Interviewer: What is the target?

Designer: A Pyrobaculum protein annotated as containing an HVO-0163 N-terminal helix-turn-helix domain. The sequence may cover only one domain.

Interviewer: The binder is an antibody Fv, with heavy chain H: and light chain L:, each numbered sequentially.

The target reads: MTGASILHYLRTCPGPHFRELVRELSLPVGTAQYWVTKLLQTREIYVVDLAQRPRYFPSGLDEVTAAAIYVVREARLRPSVVRQLATYVSREALRRAVAYPCVQRDLVDVFMELFWQL

The starting design reads: VH: EVKLLESGPGLVAPSESLSITCTISGFSLTNFSVSWIRQPPGKGLEWLGVIWSDGNKAFNSLFKSRLSITRDNSKSQVFLEMDSLQTDDTAMYYCAKLALFRIINYWGQGTSVTVSS VL: EIVMTQSPKFMSTSIGDRVNITCKATQNIKGPVTWYQQKPGQSPQALIFLASQRFTGVPARFTGSGSGTDFTLTINNVKSEDLADYFCLQNRNGLMTFGSGTKLEIK

In silico complex, binder last:
């Protein structure tokens, strides 16, 4: 049940940090850690740990779309990184990424934050 | 924990073929791609080719006619085959995991191949 | 058909020094540069991705910069464990080219 809820969330909102996953599903940390570990072991999800804050993705999501999602979601946390990363994401991949509503909201939040910081 | 381990023949006679197996753990070959790289003694790194997570392949044009890369997803293994070896193919051979953005983030320990009679 | 040329080919430095290693491409690579460290007798290990981002566990004294055709790895406050070969990598569309390499020696 909890594992299926995590997997469903990741299929509809891919690329969260562990902390975001816990918050959005209102899970106890220990319970979330157990099921994330299980889903990784069964290869139902995968993790991207390039920097110190891993992001989680459902298996079957292609690398190119996942990279675009990574860029958008990381940009919300580190706008200075966006310029460097954006050169590596195609327009087509970005379109697929923003088809996920949570990714689209993150992109909008980045633009609102950049232009309305006063 | 991500690991890659290369296993090869060690010694190969000139004009013969090379086969190396890369056994991986800690990730799925259907989610992440694997590249092959070699390093001749005392020299730099040479990219050989890649097998993508979808099973498609790309090769360095200098080696393309002699290379084959295949995989067995159920065994978590990637295979490199190279034909018509010569003494200048003597090198340490590595397999490596790609992360997003086609970045190599984990390397195997390498396996030494010597081409000599 | 991109060539990545590193400078210097060899460098001898003292502990505490600041070292710059450059990587120059023959054309705009339109992709990230990644930096690798290879200690004697070891396989390469990742240092910097996307030109300037440190991989997990990489000390802050390693920094990366540059864009287009010119990229730099900087090692601040060099330590004895930094004795290694250093390589840049370009990966435009999965067609990869390693830099020519830089050997760093510690006096």

Where is the site?

Designer: It spans a strand at target Tyr46 to Val48, the following loop containing Leu50, and helical stretches from Glu63 to Val71 and Val81 to Tyr88. All structures and binding outcomes here are computed, not measured.

Interviewer: What's the binding outcome of L:V33I/L:L50V?

Designer: A predicted improvement, making this variant the incumbent. In CDR-L2, L:Leu50 lies against target Leu85 and Tyr88, whereas the shorter valine meets Gln84 and Leu85. Neither residue at L:33 holds a target contact. Valine may fit the helix better, though the changes aren't separated.

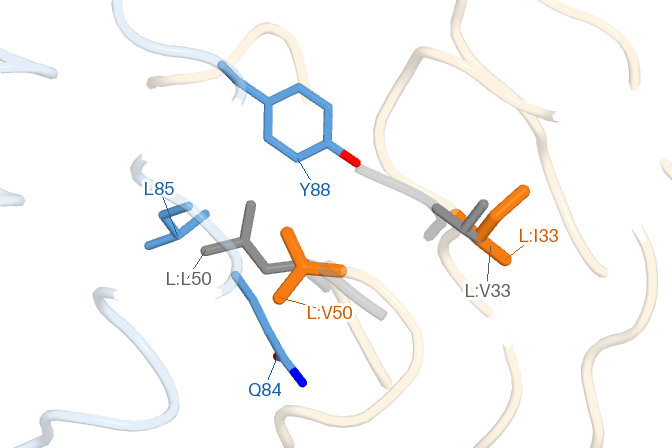
L:L50V and L:V33I near target Gln84, Leu85 and Tyr88, with old side chains gray, new ones orange and target residues blue. In every panel, a dashed line is a polar contact in that particular model; the description keeps to bonds found in a majority of the models.

Interviewer: How does H:F101N/H:N105D compare with the incumbent?

Designer: It is predicted to bind more tightly, and both CDR-H3 changes carry forward. H:Phe101 lies among target Leu50, Ala67, Tyr70, Val71 and Leu85. Asparagine instead rests against Glu63, with a backbone hydrogen bond. H:105 loses a faint contact with target Asp49.

The pose shifts: H:Ser33 adds a backbone hydrogen bond to target Glu63, H:Arg102 reaches Tyr88, and H:Leu100 trades Glu63 and Ala66 for Leu50, while L:Gly31 loses its bond to Tyr88. The new seating may outweigh the lost aromatic packing.

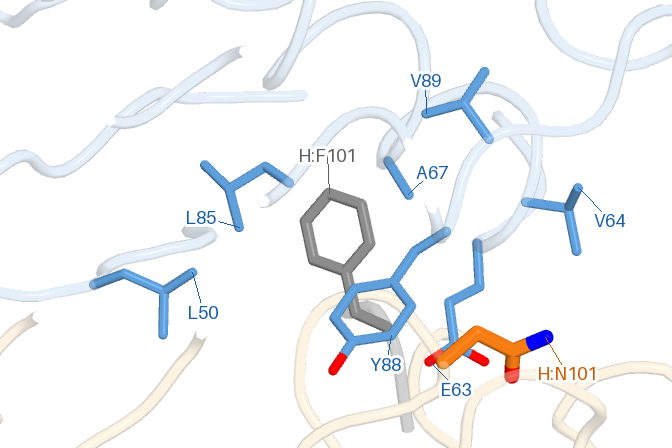
H:F101N with target residues including Leu50, Glu63, Ala67 and Tyr88.

Interviewer: What's the verdict on H:I103Y/L:A51I?

Designer: Strongly unfavourable in the prediction, so it's dropped. H:Ile103 sits against target Tyr88, and L:Ala51 grazes Gln84. Both replacements are bulkier and could crowd that helix, but the variant has no reliable placement from which to read new contacts.

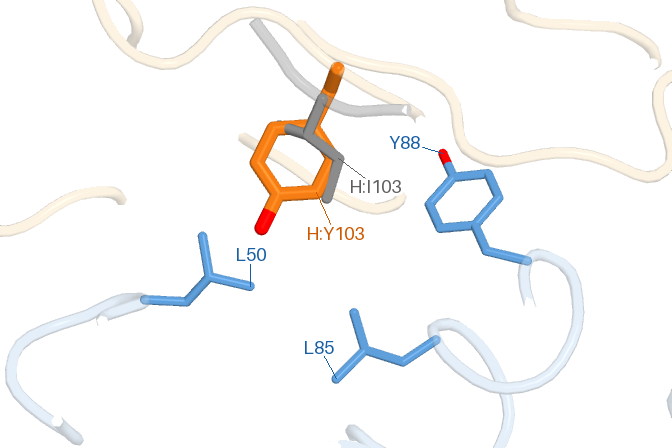
H:I103Y on the earlier pose, near target Leu50, Leu85 and Tyr88.

Interviewer: What comes of H:G26D/H:L100I/H:R102G?

Designer: A large predicted reduction, with the docking uncertain. In the incumbent, H:Leu100 nestles against target Leu50, Ala67 and Tyr70, H:Arg102 leans on Tyr88, and H:Gly26 skims Arg43. Isoleucine branches closer to the backbone and glycine removes a side chain, so CDR-H3 may lose both shape and packing.

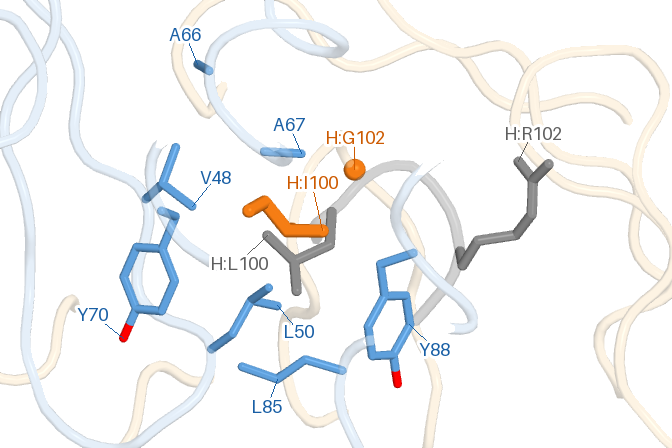
H:L100I and H:R102G near target Leu50, Ala67, Tyr70 and Tyr88.

Interviewer: Describe how H:F32Y/H:S53E/H:L98I binds relative to the incumbent.

Designer: Far more weakly, the model says, and it finds no convincing fit. H:Phe32 covers target Tyr46 and Val48, H:Ser53 in CDR-H2 hydrogen-bonds to Glu63, and H:Leu98 just brushes that glutamate. Replacing the serine with an acid plausibly causes repulsion, although the other changes could contribute.

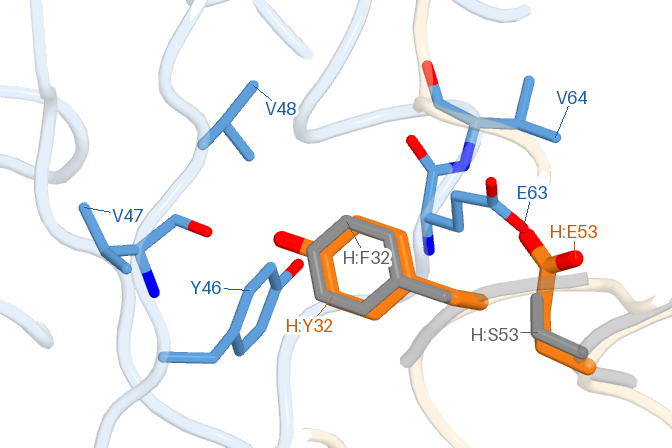
H:F32Y and H:S53E on the earlier pose, near target Tyr46, Val48 and Glu63.

Interviewer: And the verdict on H:F32W/H:L100I/L:G31Q?

Designer: Unfavourable, with much weaker predicted binding and no settled pose. Tryptophan enlarges the ring facing target Tyr46 and Val48, isoleucine again reshapes the contact with Ala67 and Tyr70, and glutamine adds bulk where L:Gly31 grazes Thr87. Any of these could spoil the fit.

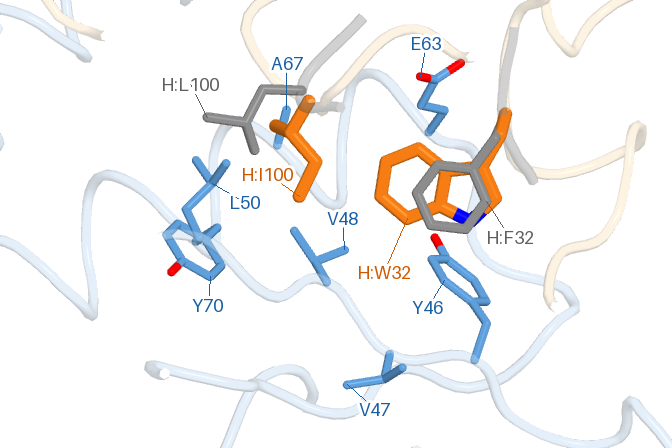
H:L100I and H:F32W on the earlier pose, near target Tyr46, Val48, Ala67 and Tyr70.

Interviewer: What's the outcome of H:L100V/H:R102Q/L:R54W?

Designer: A steep predicted reduction, leaving the interface unresolved. Valine has less reach than H:Leu100 toward target Ala67 and Tyr70, and glutamine is shorter than H:Arg102 beside Tyr88. L:Arg54 is only marginally near Ala51. The H:100 position seems to prefer leucine, but it never changes alone.

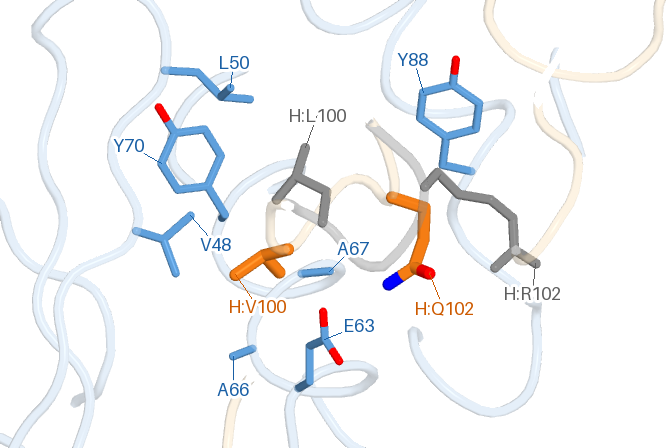
H:L100V and H:R102Q on the earlier pose, near target Ala67, Tyr70 and Tyr88.

Interviewer: How does H:L98D/L:F49A compare?

Designer: It is expected to bind far more weakly, with no dependable arrangement. Alanine removes the framework ring of L:Phe49 from target Leu50 and Ala51. Aspartate puts a negative charge where H:Leu98 borders Glu63. This pairing alone can't distinguish lost packing from unwelcome charge.

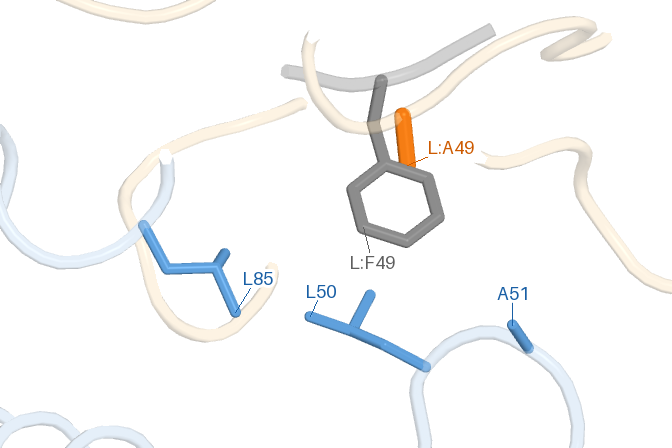
L:F49A on the earlier pose, near target Leu50, Ala51 and Leu85.

Interviewer: What's the verdict on H:S28W/H:S53D?

Designer: Heavily unfavourable for computed binding, and the placement is doubtful. H:Ser28 only skims target Arg43, while H:Ser53 bonds to Glu63. Both acids tried at H:53 accompany large losses, which suggests that the target's carboxylate wants a hydrogen-bond donor there. Tryptophan's share is unknown.

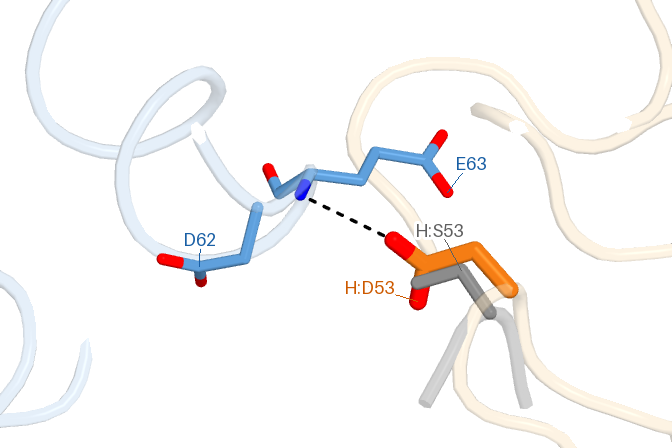
H:S53D beside target Asp62 and Glu63.

Interviewer: What results from H:R102G/H:I103M?

Designer: A large predicted reduction, without a trustworthy pose. Both original side chains press against target Tyr88. Glycine removes one and flexible methionine replaces the other, which may loosen CDR-H3 around that ring.

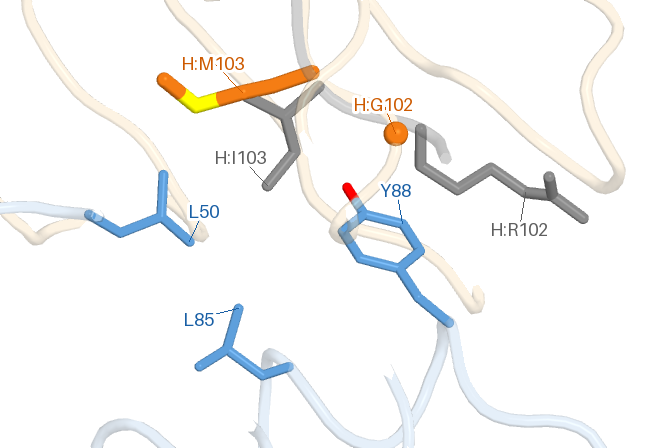
H:I103M and H:R102G on the earlier pose, near target Leu50, Leu85 and Tyr88.

Interviewer: Describe how H:G26Q/L:K30R/L:N91F fares against the incumbent.

Designer: It binds much more weakly in the model, with no clear docking. The original residues only graze the target: H:Gly26 at Arg43, L:Lys30 at Thr87 and L:Asn91 at Tyr88. Such slight contacts don't explain the loss.

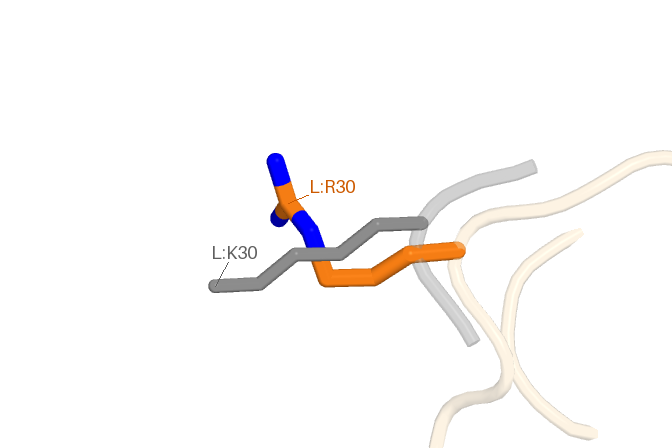
L:K30R, with no target residue close enough to be drawn.

Interviewer: And the verdict on H:R102Y/L:V50L?

Designer: Unfavourable, with far weaker predicted binding and an uncertain complex. Tyrosine puts a rigid ring in place of the arginine against target Tyr88, and leucine lengthens the side chain facing Gln84 and Leu85. The starting design accommodates that leucine, so any crowding probably depends on the shifted pose or the tyrosine.

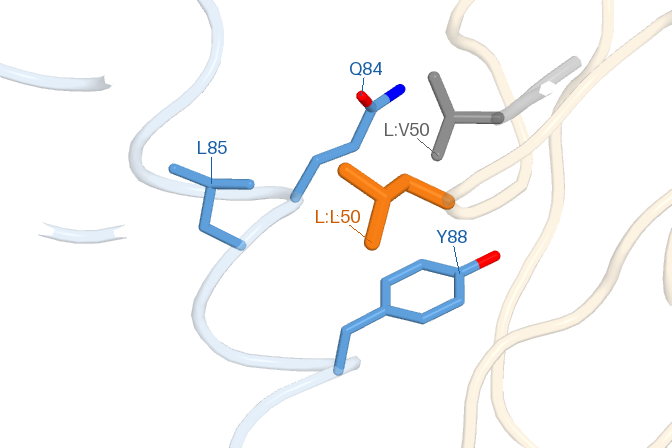
L:V50L beside target Gln84, Leu85 and Tyr88.

Interviewer: What's the binding outcome of H:A99V/H:N101L/L:I33V?

Designer: A predicted improvement, and this becomes the incumbent. H:Leu101 lacks the asparagine's backbone bond to target Glu63, but lies against both Glu63 and Val64. H:Val99 lightly brushes Val48, Asp49 and Leu50, where alanine grazes only Leu50. L:33 returns to valine, still without a stable contact.

H:Leu100 also trades target Leu50 for Tyr88, which L:Val50 now reaches too. Better hydrophobic packing is a plausible cause, though no single change can claim it.

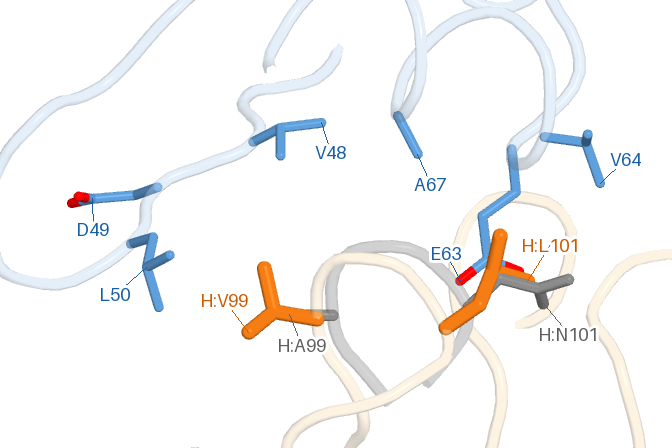
H:N101L and H:A99V near target Val48, Leu50, Glu63 and Val64.

Interviewer: How does L:F49A/L:R92F compare?

Designer: It is predicted to bind about as well, so the incumbent stays. L:Ala49 keeps target Leu50 but loses Ala51, and L:92 makes no lasting contact either way. L:Val50 leaves Tyr88, and L:Thr56 loses its hydrogen bond to the Ala51 backbone. The ring at L:49 looks dispensable here, which casts suspicion on H:L98D earlier, although the backgrounds differ.

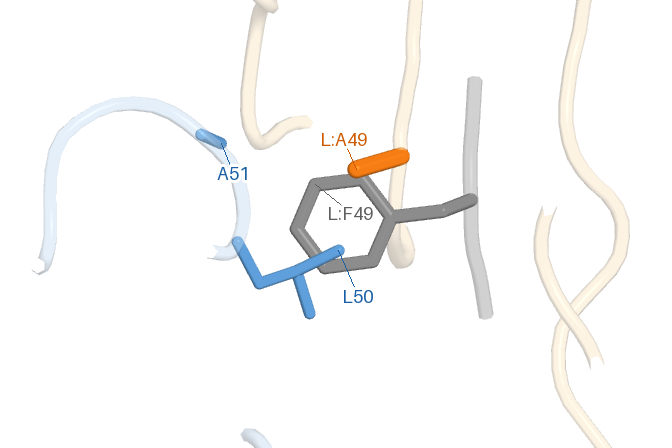
L:F49A beside target Leu50 and Ala51.

Interviewer: What's the verdict on H:S33E/L:P32M?

Designer: Sharply unfavourable in the prediction, with no credible placement. H:Ser33 bonds to target Glu63 through both backbone and side chain, so glutamate likely replaces a donor with a repelling charge. Methionine also removes the rigid L:Pro32 from against Tyr88. Either could be responsible.

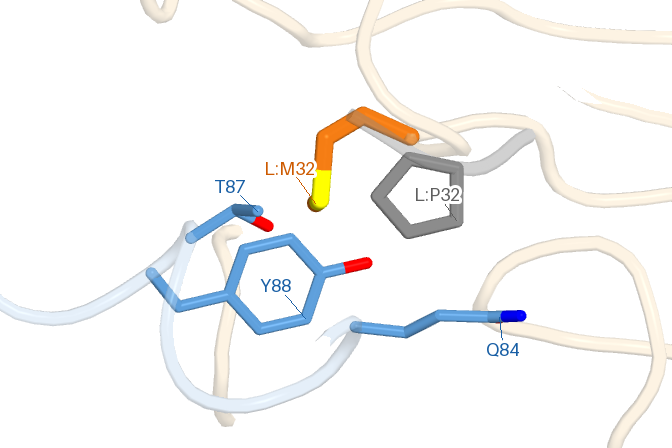
L:P32M on the earlier pose, near target Gln84, Thr87 and Tyr88.

Interviewer: What comes of H:R102L/L:K30N/L:V50T?

Designer: A predicted reduction, so it's set aside. H:Leu102 keeps the contact with target Tyr88, and L:Asn30 grazes Gln84 as well as Thr87. L:Thr50 retains Gln84 and Leu85 but swaps Tyr88 for Val81.

H:Val99 closes onto target Val48 and Leu50, and H:Leu100 onto Val48. Meanwhile H:Phe32 loses Val48, H:Ile103 loses Leu50, and L:Gln53 loses Val81. Threonine's hydroxyl may suit this largely nonpolar patch poorly, but the contacts give no single cause.

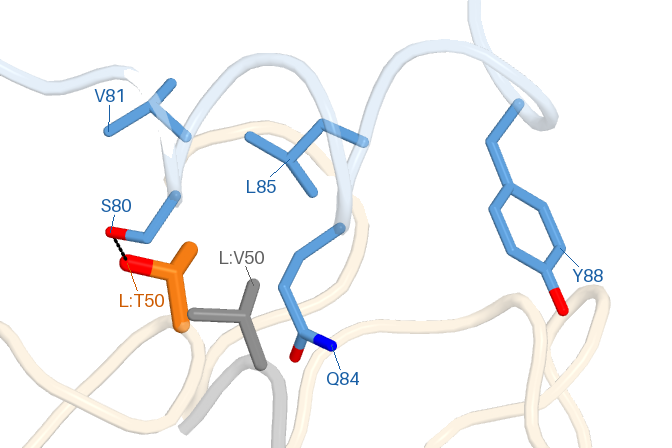
L:V50T near target Val81, Gln84, Leu85 and Tyr88.

Interviewer: Describe how H:S28K/H:V99R/L:G31Y compares with the incumbent.

Designer: It is predicted to bind far more weakly, and its pose is unreliable. H:Ser28 skims target Arg43, H:Val99 the stretch from Val48 to Leu50, and L:Gly31 Thr87. Every replacement is much larger, and lysine brings like charge toward Arg43. Crowding or repulsion is possible, but these faint contacts can't establish either.

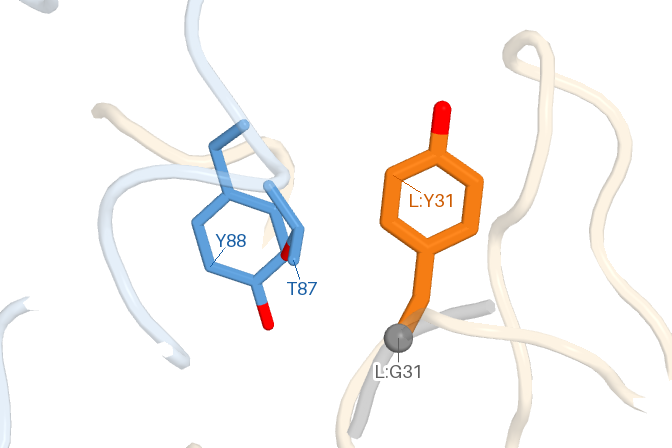
L:G31Y on the earlier pose, near target Thr87 and Tyr88.

Interviewer: Which design comes out best overall?

Designer: The H:A99V/H:N101L/L:I33V variant, which differs from the start by H:A99V/H:F101L/H:N105D/L:L50V. Its predicted binding is far better than the starting design's, and its modelled interface is confident.

Its sequence is: VH: EVKLLESGPGLVAPSESLSITCTISGFSLTNFSVSWIRQPPGKGLEWLGVIWSDGNKAFNSLFKSRLSITRDNSKSQVFLEMDSLQTDDTAMYYCAKLVLLRIIDYWGQGTSVTVSS VL: EIVMTQSPKFMSTSIGDRVNITCKATQNIKGPVTWYQQKPGQSPQALIFVASQRFTGVPARFTGSGSGTDFTLTINNVKSEDLADYFCLQNRNGLMTFGSGTKLEIK

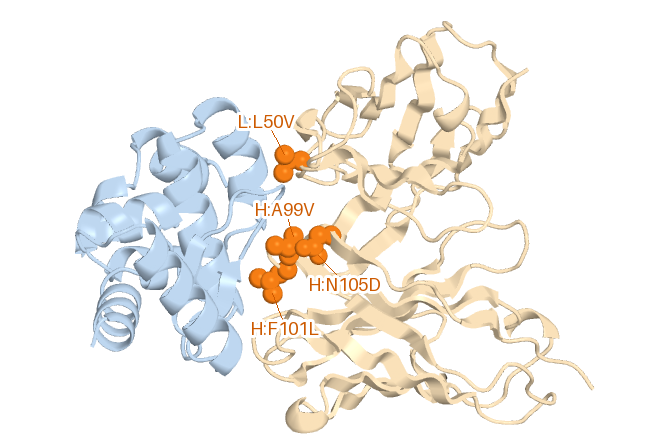
The whole final complex, with the target pale blue, the binder pale orange and side chains that differ from the start as orange spheres.

Interviewer: What does this target want from a binder?

Designer: The predictions favor nonpolar packing around target Tyr88, supplied by H:Leu100, H:Ile103, L:Pro32 and L:Val50, with the long H:Arg102 alongside. H:Leu100 also covers target Ala67 and Tyr70, while compact L:Val50 fits against Gln84 and Leu85. At target Glu63 they favor small hydrogen-bond donors, H:Ser33 and H:Ser53, with H:Leu101 extending to Val64.

H:Phe32 supplies an aromatic face for target Tyr46 and Val48. Target Leu50 is covered by H:Ile103, L:Phe55 and L:Phe49, though the last appears able to shrink. At the edge, L:Gln53 hydrogen-bonds to target Arg78, and L:Thr56 to the Ala51 backbone.

The predictions argue against acids facing target Glu63, isoleucine or valine at H:100, replacing H:Arg102, and extra bulk at H:32, H:103 or L:31. Since every variant combines changes, the recurring patterns deserve more trust than any claim about one residue.